The binder covers a mixed surface on YceD, the large ribosomal RNA subunit accumulation protein from Methylophilaceae: a patch of leucines, a loop carrying a tyrosine, and an acidic stretch beside a strand. The starting design is an arginine-rich minibinder that meets it with two helices and their connecting loop. All structures and outcomes here come from computation, not from experiment.

Target sequence: MTAQHIINSLEFARKSLEIRDTIAHSDLQRAKDLLTPETESLNWRLSGEVSADKKARLHLTLTGNAAVPCQRCLEPMLIALNISSEFILVKDESEVPPEEDDVEDHDYIVADAEMDVLQLVEDEILLALPYAPKHEINDCAVKAEVNELKAPNPFAALRDFKVVKS

Starting binder: QRERIRRMLRRIDLLLEILLRRSRFHRTRRRVRKILERFFREFGPEIAENGPDVISEEERRRFRRFRRIYRRLRR

Co-folded model of the target and the binder:
């Protein structure tokens, strides 16, 4: 049974607080339909800090094995999740720099006096799922003949073409 | 093939909801943009040519909305 976690995000960061917990497949509200019940309990940790540059930050980590349908055979396959995300808390959207000026690979979030931590956790799970996960060729129950492909991604690299202009 | 498209449309819907809450989230924007690009490369031609046979009218409306959003994300 996963506890609810509602925090004041700025105070969480200012007080250098930390939460550690797990989330089970049955407790997911949005991602449940994308994952299969073989999904293991996922371990997550949220911590806050104000760094030397005076910015309030949240750090989220999540580890564990999610299960998704294989794109080839539709049977469950495990995906190892190893998420580490940094968020900079801002007062409002005007404090978010233009994308062309932002060279760091992190996100900003507007500070929230009643932030739902589990919503943030589930957001990061959804963002981390691979696009089209497939078993290794020899592991699919229905497609033994497909194992002659050494690296299915060589043709996937051709998908970097601009596709919007059909 | 229909079930794969339906799962991906549902996933994209959820990702776009995240993006709305995380306005101007540069890492999130880049990640969602890349997923949309792969989706349209993979399924765009089939849906454009065979739409009624592949997905429902509601799903086609979602596909078109996602395409408009994707075009804005590429700017």
């Amino acid at each position: 049974m996963t506890a609810q976690h509602i925090i004041n995000s700025l105070e969480f960061a200012r007080k250098s607080l930390e939460i550690r917990d797990t989330i089970a497949h049955s407790d997911l509200q949005r991602a449940k339909d994308l994952l299969t019940p073989e999904t293991e309990s996922l371990n997550w940790r949220l911590s806050g800090e104000v760094s030397a540059d005076k910015k309030a930050r949240l750090h989220l980590t999540l580890t564990g094995n999610a299960a998704v349908p294989c794109q080839r055979c539709l049977e469950p396959m495990l995906i190892a999740l190893n998420i580490s995300s940094e968020f900079i808390l801002v007062k409002d959207e005007s404090e978010v720099p233009p994308e062309e000026d932002d060279v760091e690979d992190h996100d900003y979030i507007v500070a929230d006096a009643e932030m739902d931590v589990l919503q943030l956790v589930e957001d990061e799970i959804l963002l981390a799922l691979p696009y089209a996960p497939k078993h290794e060729i020899n592991d699919c129950a229905v497609k033994a003949e497909v194992n002659e492909l050494k690296a299915p991604n060589p043709f996937a690299a051709l998908r970097d073409f601009k596709v919007v202009k059909s | 093939q229909r079930e794969r498209i339906r799962r991906m449309l549902r996933r994209i819907d959820l990702l776009l909801e995240i993006l709305l809450r995380r306005s101007r989230f540069h890492r999130t924007r880049r990640r969602v943009r890349k997923i949309l690009e792969r989706f349209f490369r993979e399924f765009g031609p089939e849906i454009a040519e065979n739409g009624p046979d592949v997905i429902s009218e509601e799903e086609r409306r979602r596909f078109r909305r996602f395409r408009r959003i994707y075009r804005r994300l590429r700017r």

## Round 1: Phe39

Arginine in place of the binder's Phe39 is predicted to diminish binding. This second-helix position still touches the target's Tyr131, but the binder's Leu15 and Ile18 lose packing against target leucines. The contacts alone do not establish the cause.

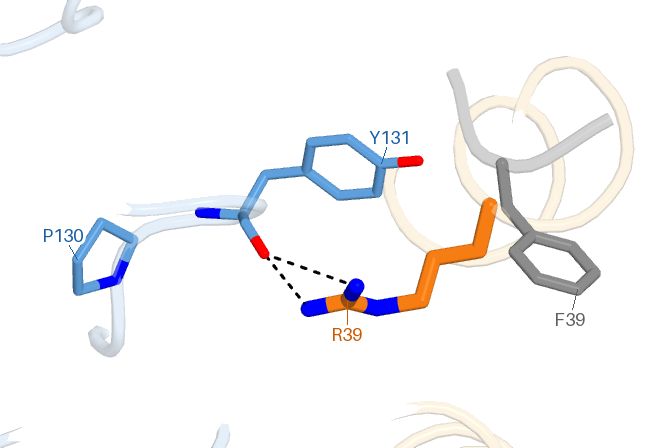
Arginine in place of Phe39 near Pro130 and Tyr131, with the old side chain gray, the new one orange and target residues blue. These views use one predicted model apiece and draw its polar contacts as dashes; some don't hold up in repeat predictions, and the text doesn't count them.

## Round 2: Arg11, Leu14, Arg29

Alanine in place of Arg11, histidine in place of Leu14 and phenylalanine in place of Arg29 give a large predicted loss. Arg11, on the first helix, hydrogen-bonds to the target backbone at Leu129, Pro130 and Tyr131, which alanine's methyl group cannot do. Position 14 also leaves the target's Leu34, and position 29 gives up its salt bridge to Glu99, so the blame cannot be divided.

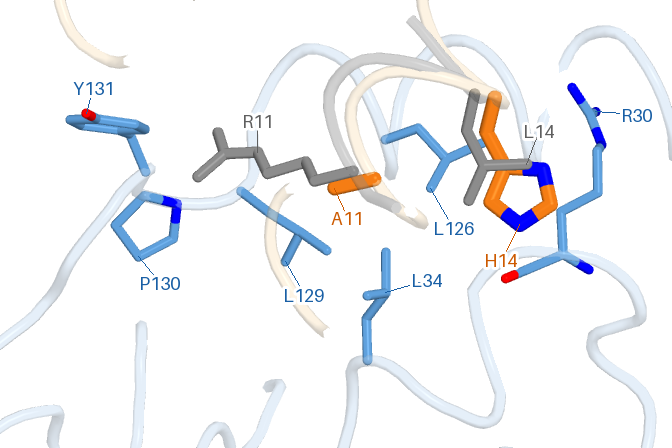
Alanine at 11 and histidine at 14, with the target's Leu34, Leu126 and Tyr131.

## Round 3: Arg22

Leucine in place of Arg22 leaves predicted binding about the same. This loop position loses its salt bridges to the target's Asp107, Asp123 and Glu124. New hydrogen bonds from the binder's Arg7 to the target backbone may compensate.

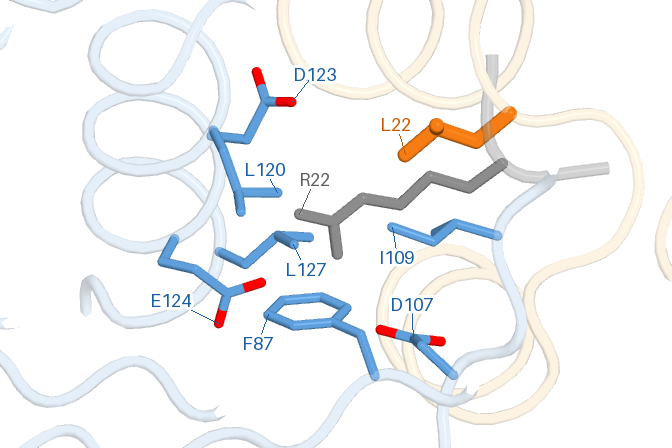
Leucine at 22, with the target's Asp107, Asp123 and Glu124.

## Round 4: Leu14

Glutamine in place of Leu14 brings a predicted loss. Like histidine earlier, it keeps touching the target's Arg30 and Leu126 but loses Leu34. A polar side chain probably suits this greasy spot less well.

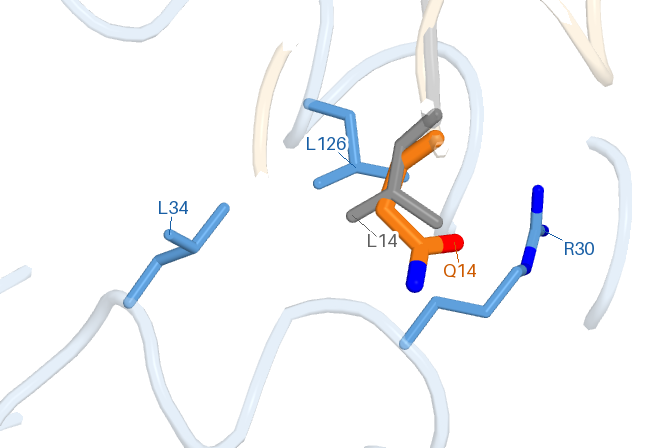
Glutamine at 14, with the target's Arg30, Leu34 and Leu126.

## Round 5: Arg4, His26, Arg33

With tyrosine in place of Arg4, proline in place of His26 and phenylalanine in place of Arg33, predicted binding hardly moves. Tyr4 settles against the target's Gln71, while Pro26 retains only Asp102 and position 33 loses its salt bridge to Glu99. These effects may offset one another.

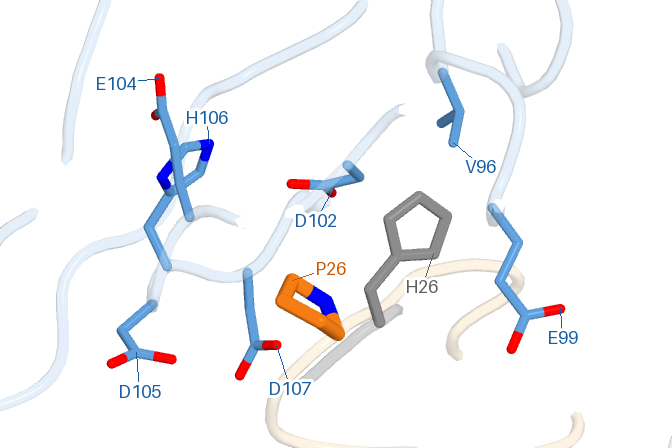
Proline at 26, with the target's Glu99 and Asp102.

## Round 6: Glu42

Proline in place of Glu42 is predicted to diminish binding. The hydrogen bond to the target's Tyr131 disappears and the binder shifts. Proline lacks a backbone NH, so it may also disturb the second helix.

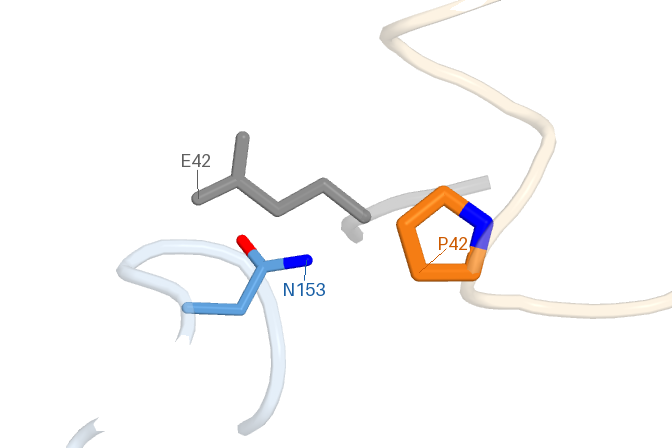
Proline at 42 near the target's Asn153, with the old binder laid onto the new pose.

## Round 7: Ile18

A predicted loss follows from phenylalanine in place of Ile18. The ring touches the same target residues, Asp123, Leu126 and Leu127, but the binder moves and its Arg21 loses a salt bridge to Asp123. The site seems too tight for the extra bulk.

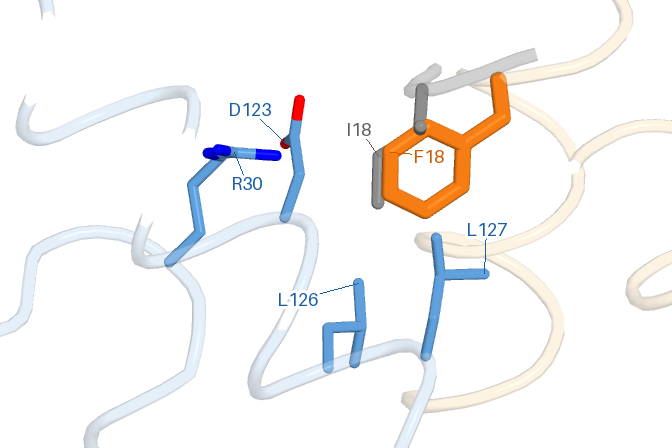
Phenylalanine at 18, with the target's Asp123, Leu126 and Leu127.

## Round 8: Arg10

Phenylalanine in place of Arg10 makes little predicted difference. It rests on the target's Asp33 and Leu34, which arginine only grazes. However, the binder's Leu14 loses Leu34, perhaps trading one contact for another.

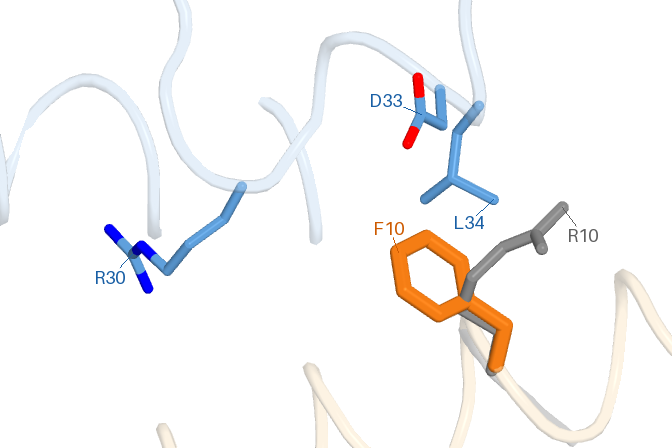
Phenylalanine at 10, with the target's Asp33 and Leu34.

## Round 9: Leu15, Arg31, Arg33

Asparagine in place of Leu15, glutamine in place of Arg31 and leucine in place of Arg33 are together predicted to diminish binding. Positions 15 and 31 pull back from the target's Leu127, and 15 from Leu126 too. Thinner cover over these leucines is a plausible cause, since position 33 also loses its Glu99 salt bridge in the neutral round 5.

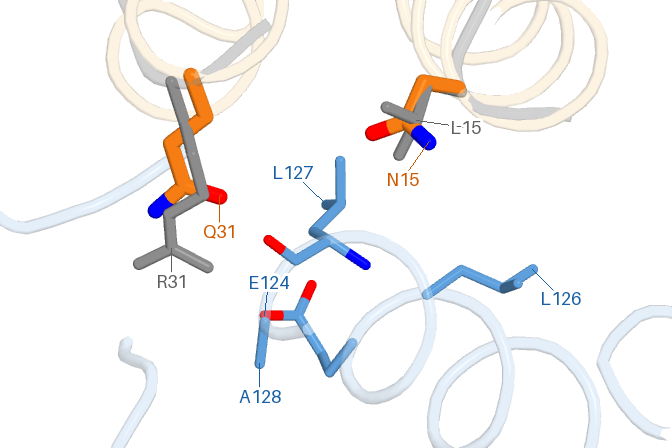
Asparagine at 15 and glutamine at 31, with the target's Leu126 and Leu127.

## Round 10: Arg11, His26, Arg27

Valine in place of Arg11, asparagine in place of His26 and glutamate in place of Arg27 are predicted to diminish binding sharply. Valine cannot hydrogen-bond to the target's Leu129–Tyr131 backbone, and Glu27 puts a negative charge where arginine pairs with Asp107 and Glu124. Asn26 finds new hydrogen bonds, but the binder shifts, and no substitution is isolated.

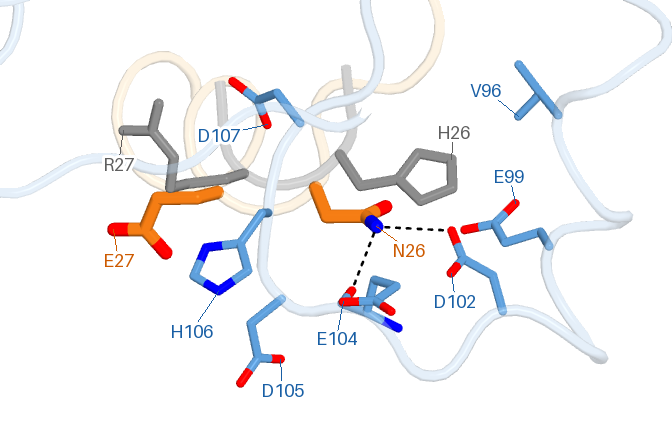
Asparagine at 26 and glutamate at 27, with the target's Asp102, Glu104 and Asp107.

## Round 11: Arg27, Glu37, Phe39

Tyrosine in place of Arg27, aspartate in place of Glu37 and glutamine in place of Phe39 leave the prediction essentially level. Tyr27 forfeits the salt bridges but still lies along the target's Asp105–Asp107, so positive charge here seems optional. Asp37 makes no lasting contact, and Gln39 rests on the target's Tyr131. The leucine packing lost in round 1 goes here too, so it cannot by itself explain that result.

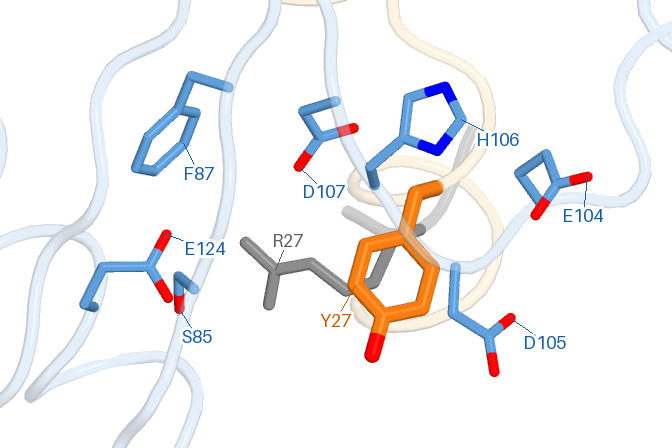
Tyrosine at 27, with the target's Asp105, His106 and Asp107.

## Round 12: Arg4

Phenylalanine in place of Arg4 gives no clear predicted change. Where arginine brushes the target's Gln71, the ring contacts Gln71, Tyr131 and Ala132. Meanwhile the binder's Arg11 trades its Tyr131 hydrogen bond for one to Leu126.

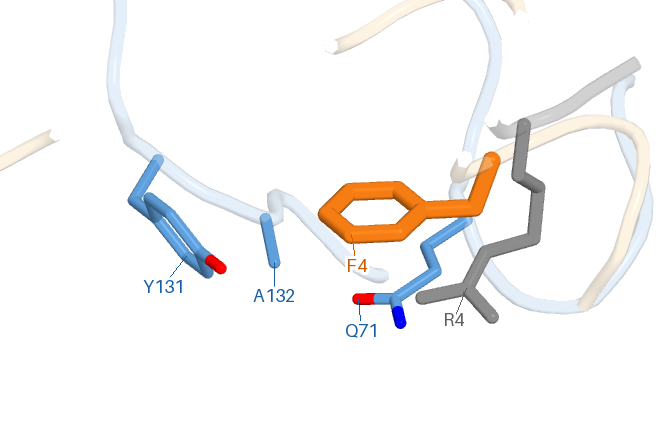
Phenylalanine at 4, with the target's Gln71, Tyr131 and Ala132.

## Round 13: Phe25

Serine in place of Phe25 is predicted to boost binding. The ring's packing against the target's Asp107–Ile109 gives way to hydrogen bonds with Asp107 and the Tyr108 backbone. A small hydroxyl appears to suit the strand's polar groups better. Ser25 joins the working design.

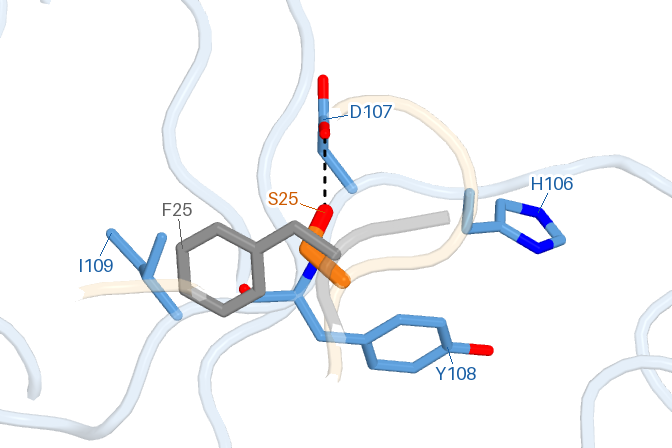
Serine at 25, with the target's Asp107, Tyr108 and Ile109.

## Round 14: Arg21, Ser23, Thr28

Glutamine in place of Arg21, aspartate in place of Ser23 and tyrosine in place of Thr28 produce a large predicted loss. The binder shifts, and these positions lose, respectively, a salt bridge to the target's Asp123, a hydrogen bond to Glu93 and hydrogen bonds to Asp107, although Tyr28 reaches Glu124. Added bulk and a more negative loop facing an acidic surface could both contribute.

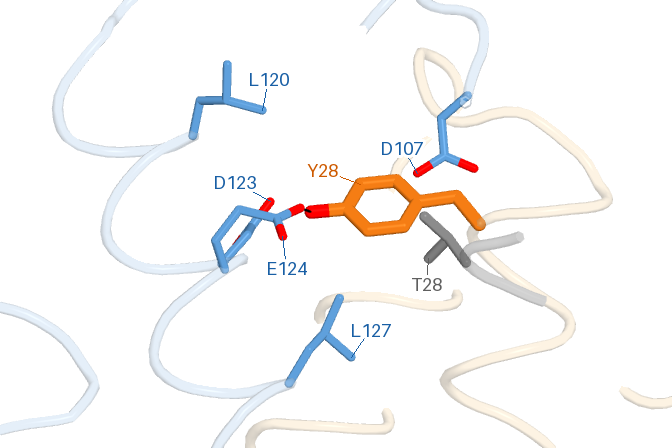
Tyrosine at 28, with the target's Asp107, Glu124 and Leu127.

## Round 15: Arg11, Leu19, His26

For glycine in place of Arg11, isoleucine in place of Leu19 and proline in place of His26, the predicted loss is large. Gly11 loses arginine's hydrogen bonds to the target backbone, and Pro26 loses histidine's. Position 19 has no stable contact either way. Since Pro26 is tolerated in round 5, albeit in another background, Arg11's removal is the main suspect.

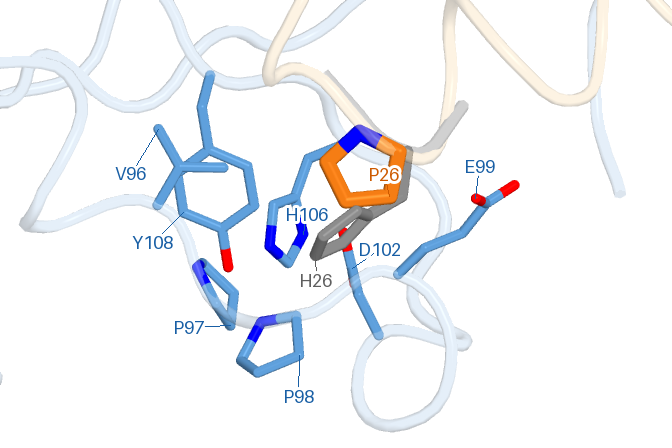
Proline at 26, with the target's Glu99, Asp102 and Tyr108.

## Round 16: Arg22

Histidine in place of Arg22 is predicted to diminish binding. It keeps the target's Ile109 but loses Phe87 and the salt bridges to Asp123 and Glu124. Leucine sheds those bridges without a predicted cost in round 3, so either Arg22 matters more alongside Ser25 or histidine itself fits poorly.

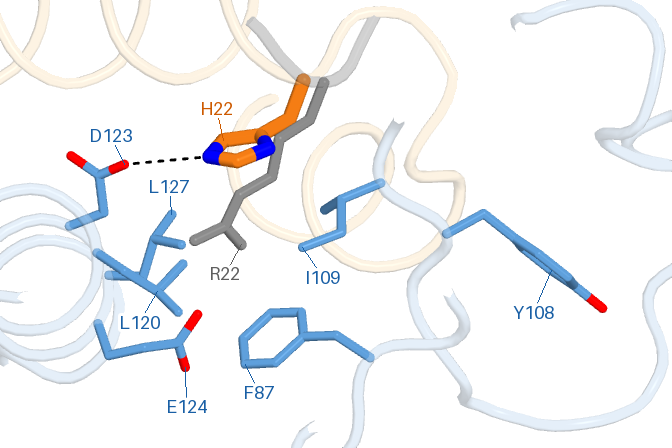
Histidine at 22, with the target's Phe87, Ile109, Asp123 and Glu124.

## Round 17: Gln1, Arg24, Arg27

Serine in place of Gln1, alanine in place of Arg24 and lysine in place of Arg27 yield a predicted gain. Lys27 moves the salt bridge from the target's Asp107 to Asp105 and hydrogen-bonds to Asp107 through its backbone. Ala24 lets go of Glu93 and Val96, and position 1 remains out of contact. The credit cannot be split, and all three enter the working design.

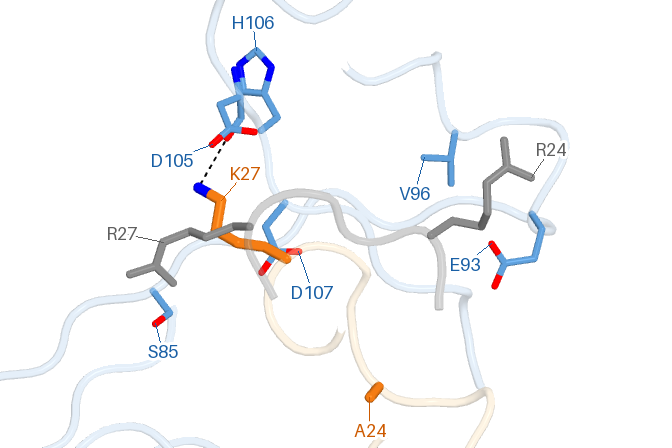
Lysine at 27 and alanine at 24, with the target's Glu93, Val96, Asp105 and Asp107.

## Round 18: Arg4, Arg38, Ile47

Methionine in place of Arg4, glutamine in place of Arg38 and alanine in place of Ile47 result in a predicted loss. Met4 adds the target's Leu74 to its Gln71 contact, Gln38 still touches Tyr131, and position 47 stays off the target. These contacts explain little, though the binder shifts and its Arg11 loses a hydrogen bond to Tyr131.

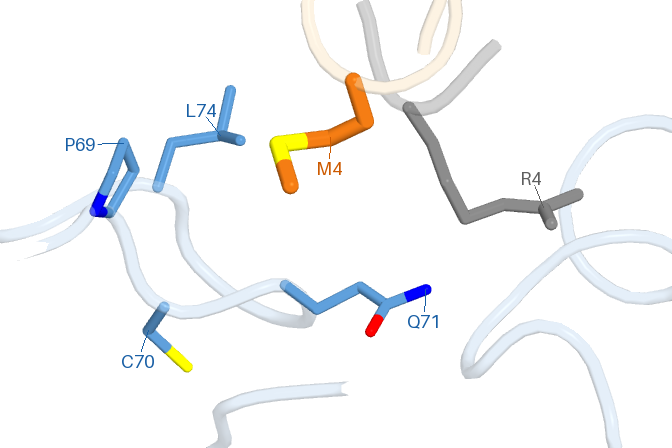
Methionine at 4, with the target's Gln71 and Leu74.

## What this target wants

The best design is the working design from round 17, carrying Ser1, Ala24, Ser25 and Lys27. It is predicted to bind far better than the start, with a confidently modelled interface.

Final binder: SRERIRRMLRRIDLLLEILLRRSASHKTRRRVRKILERFFREFGPEIAENGPDVISEEERRRFRRFRRIYRRLRR

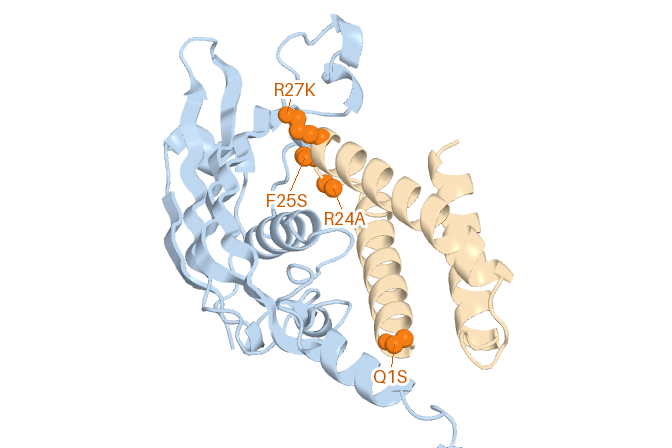
The final complex, with the target pale blue, the binder pale orange and side chains that differ from the start as orange spheres.

On the first helix, the predictions favor keeping Arg11, which reaches the target's Leu129–Tyr131 backbone. Every round that replaces it shows a large predicted loss, though always alongside other substitutions. They also favor aliphatic side chains at binder positions 14 and 18, by the target's Leu34, Leu126 and Asp123.

Against the acidic stretch, they favor a small hydrogen-bonding residue at binder position 25 and accommodate lysine, arginine or tyrosine at 27. The binder's Arg21 and Arg31 pair with the target's Asp123 and Glu124, while its Arg38, Phe39 and Glu42 surround Tyr131.

The predictions argue against polar residues at 14, a bulky ring at 18, histidine at 22, arginine at 39 and proline at 42. Asparagine at 15, acidic residues at 23 or 27 and tyrosine at 28 are suspect, but appear only in combinations. Extra aromatic packing at 4 or 10 brings no predicted gain.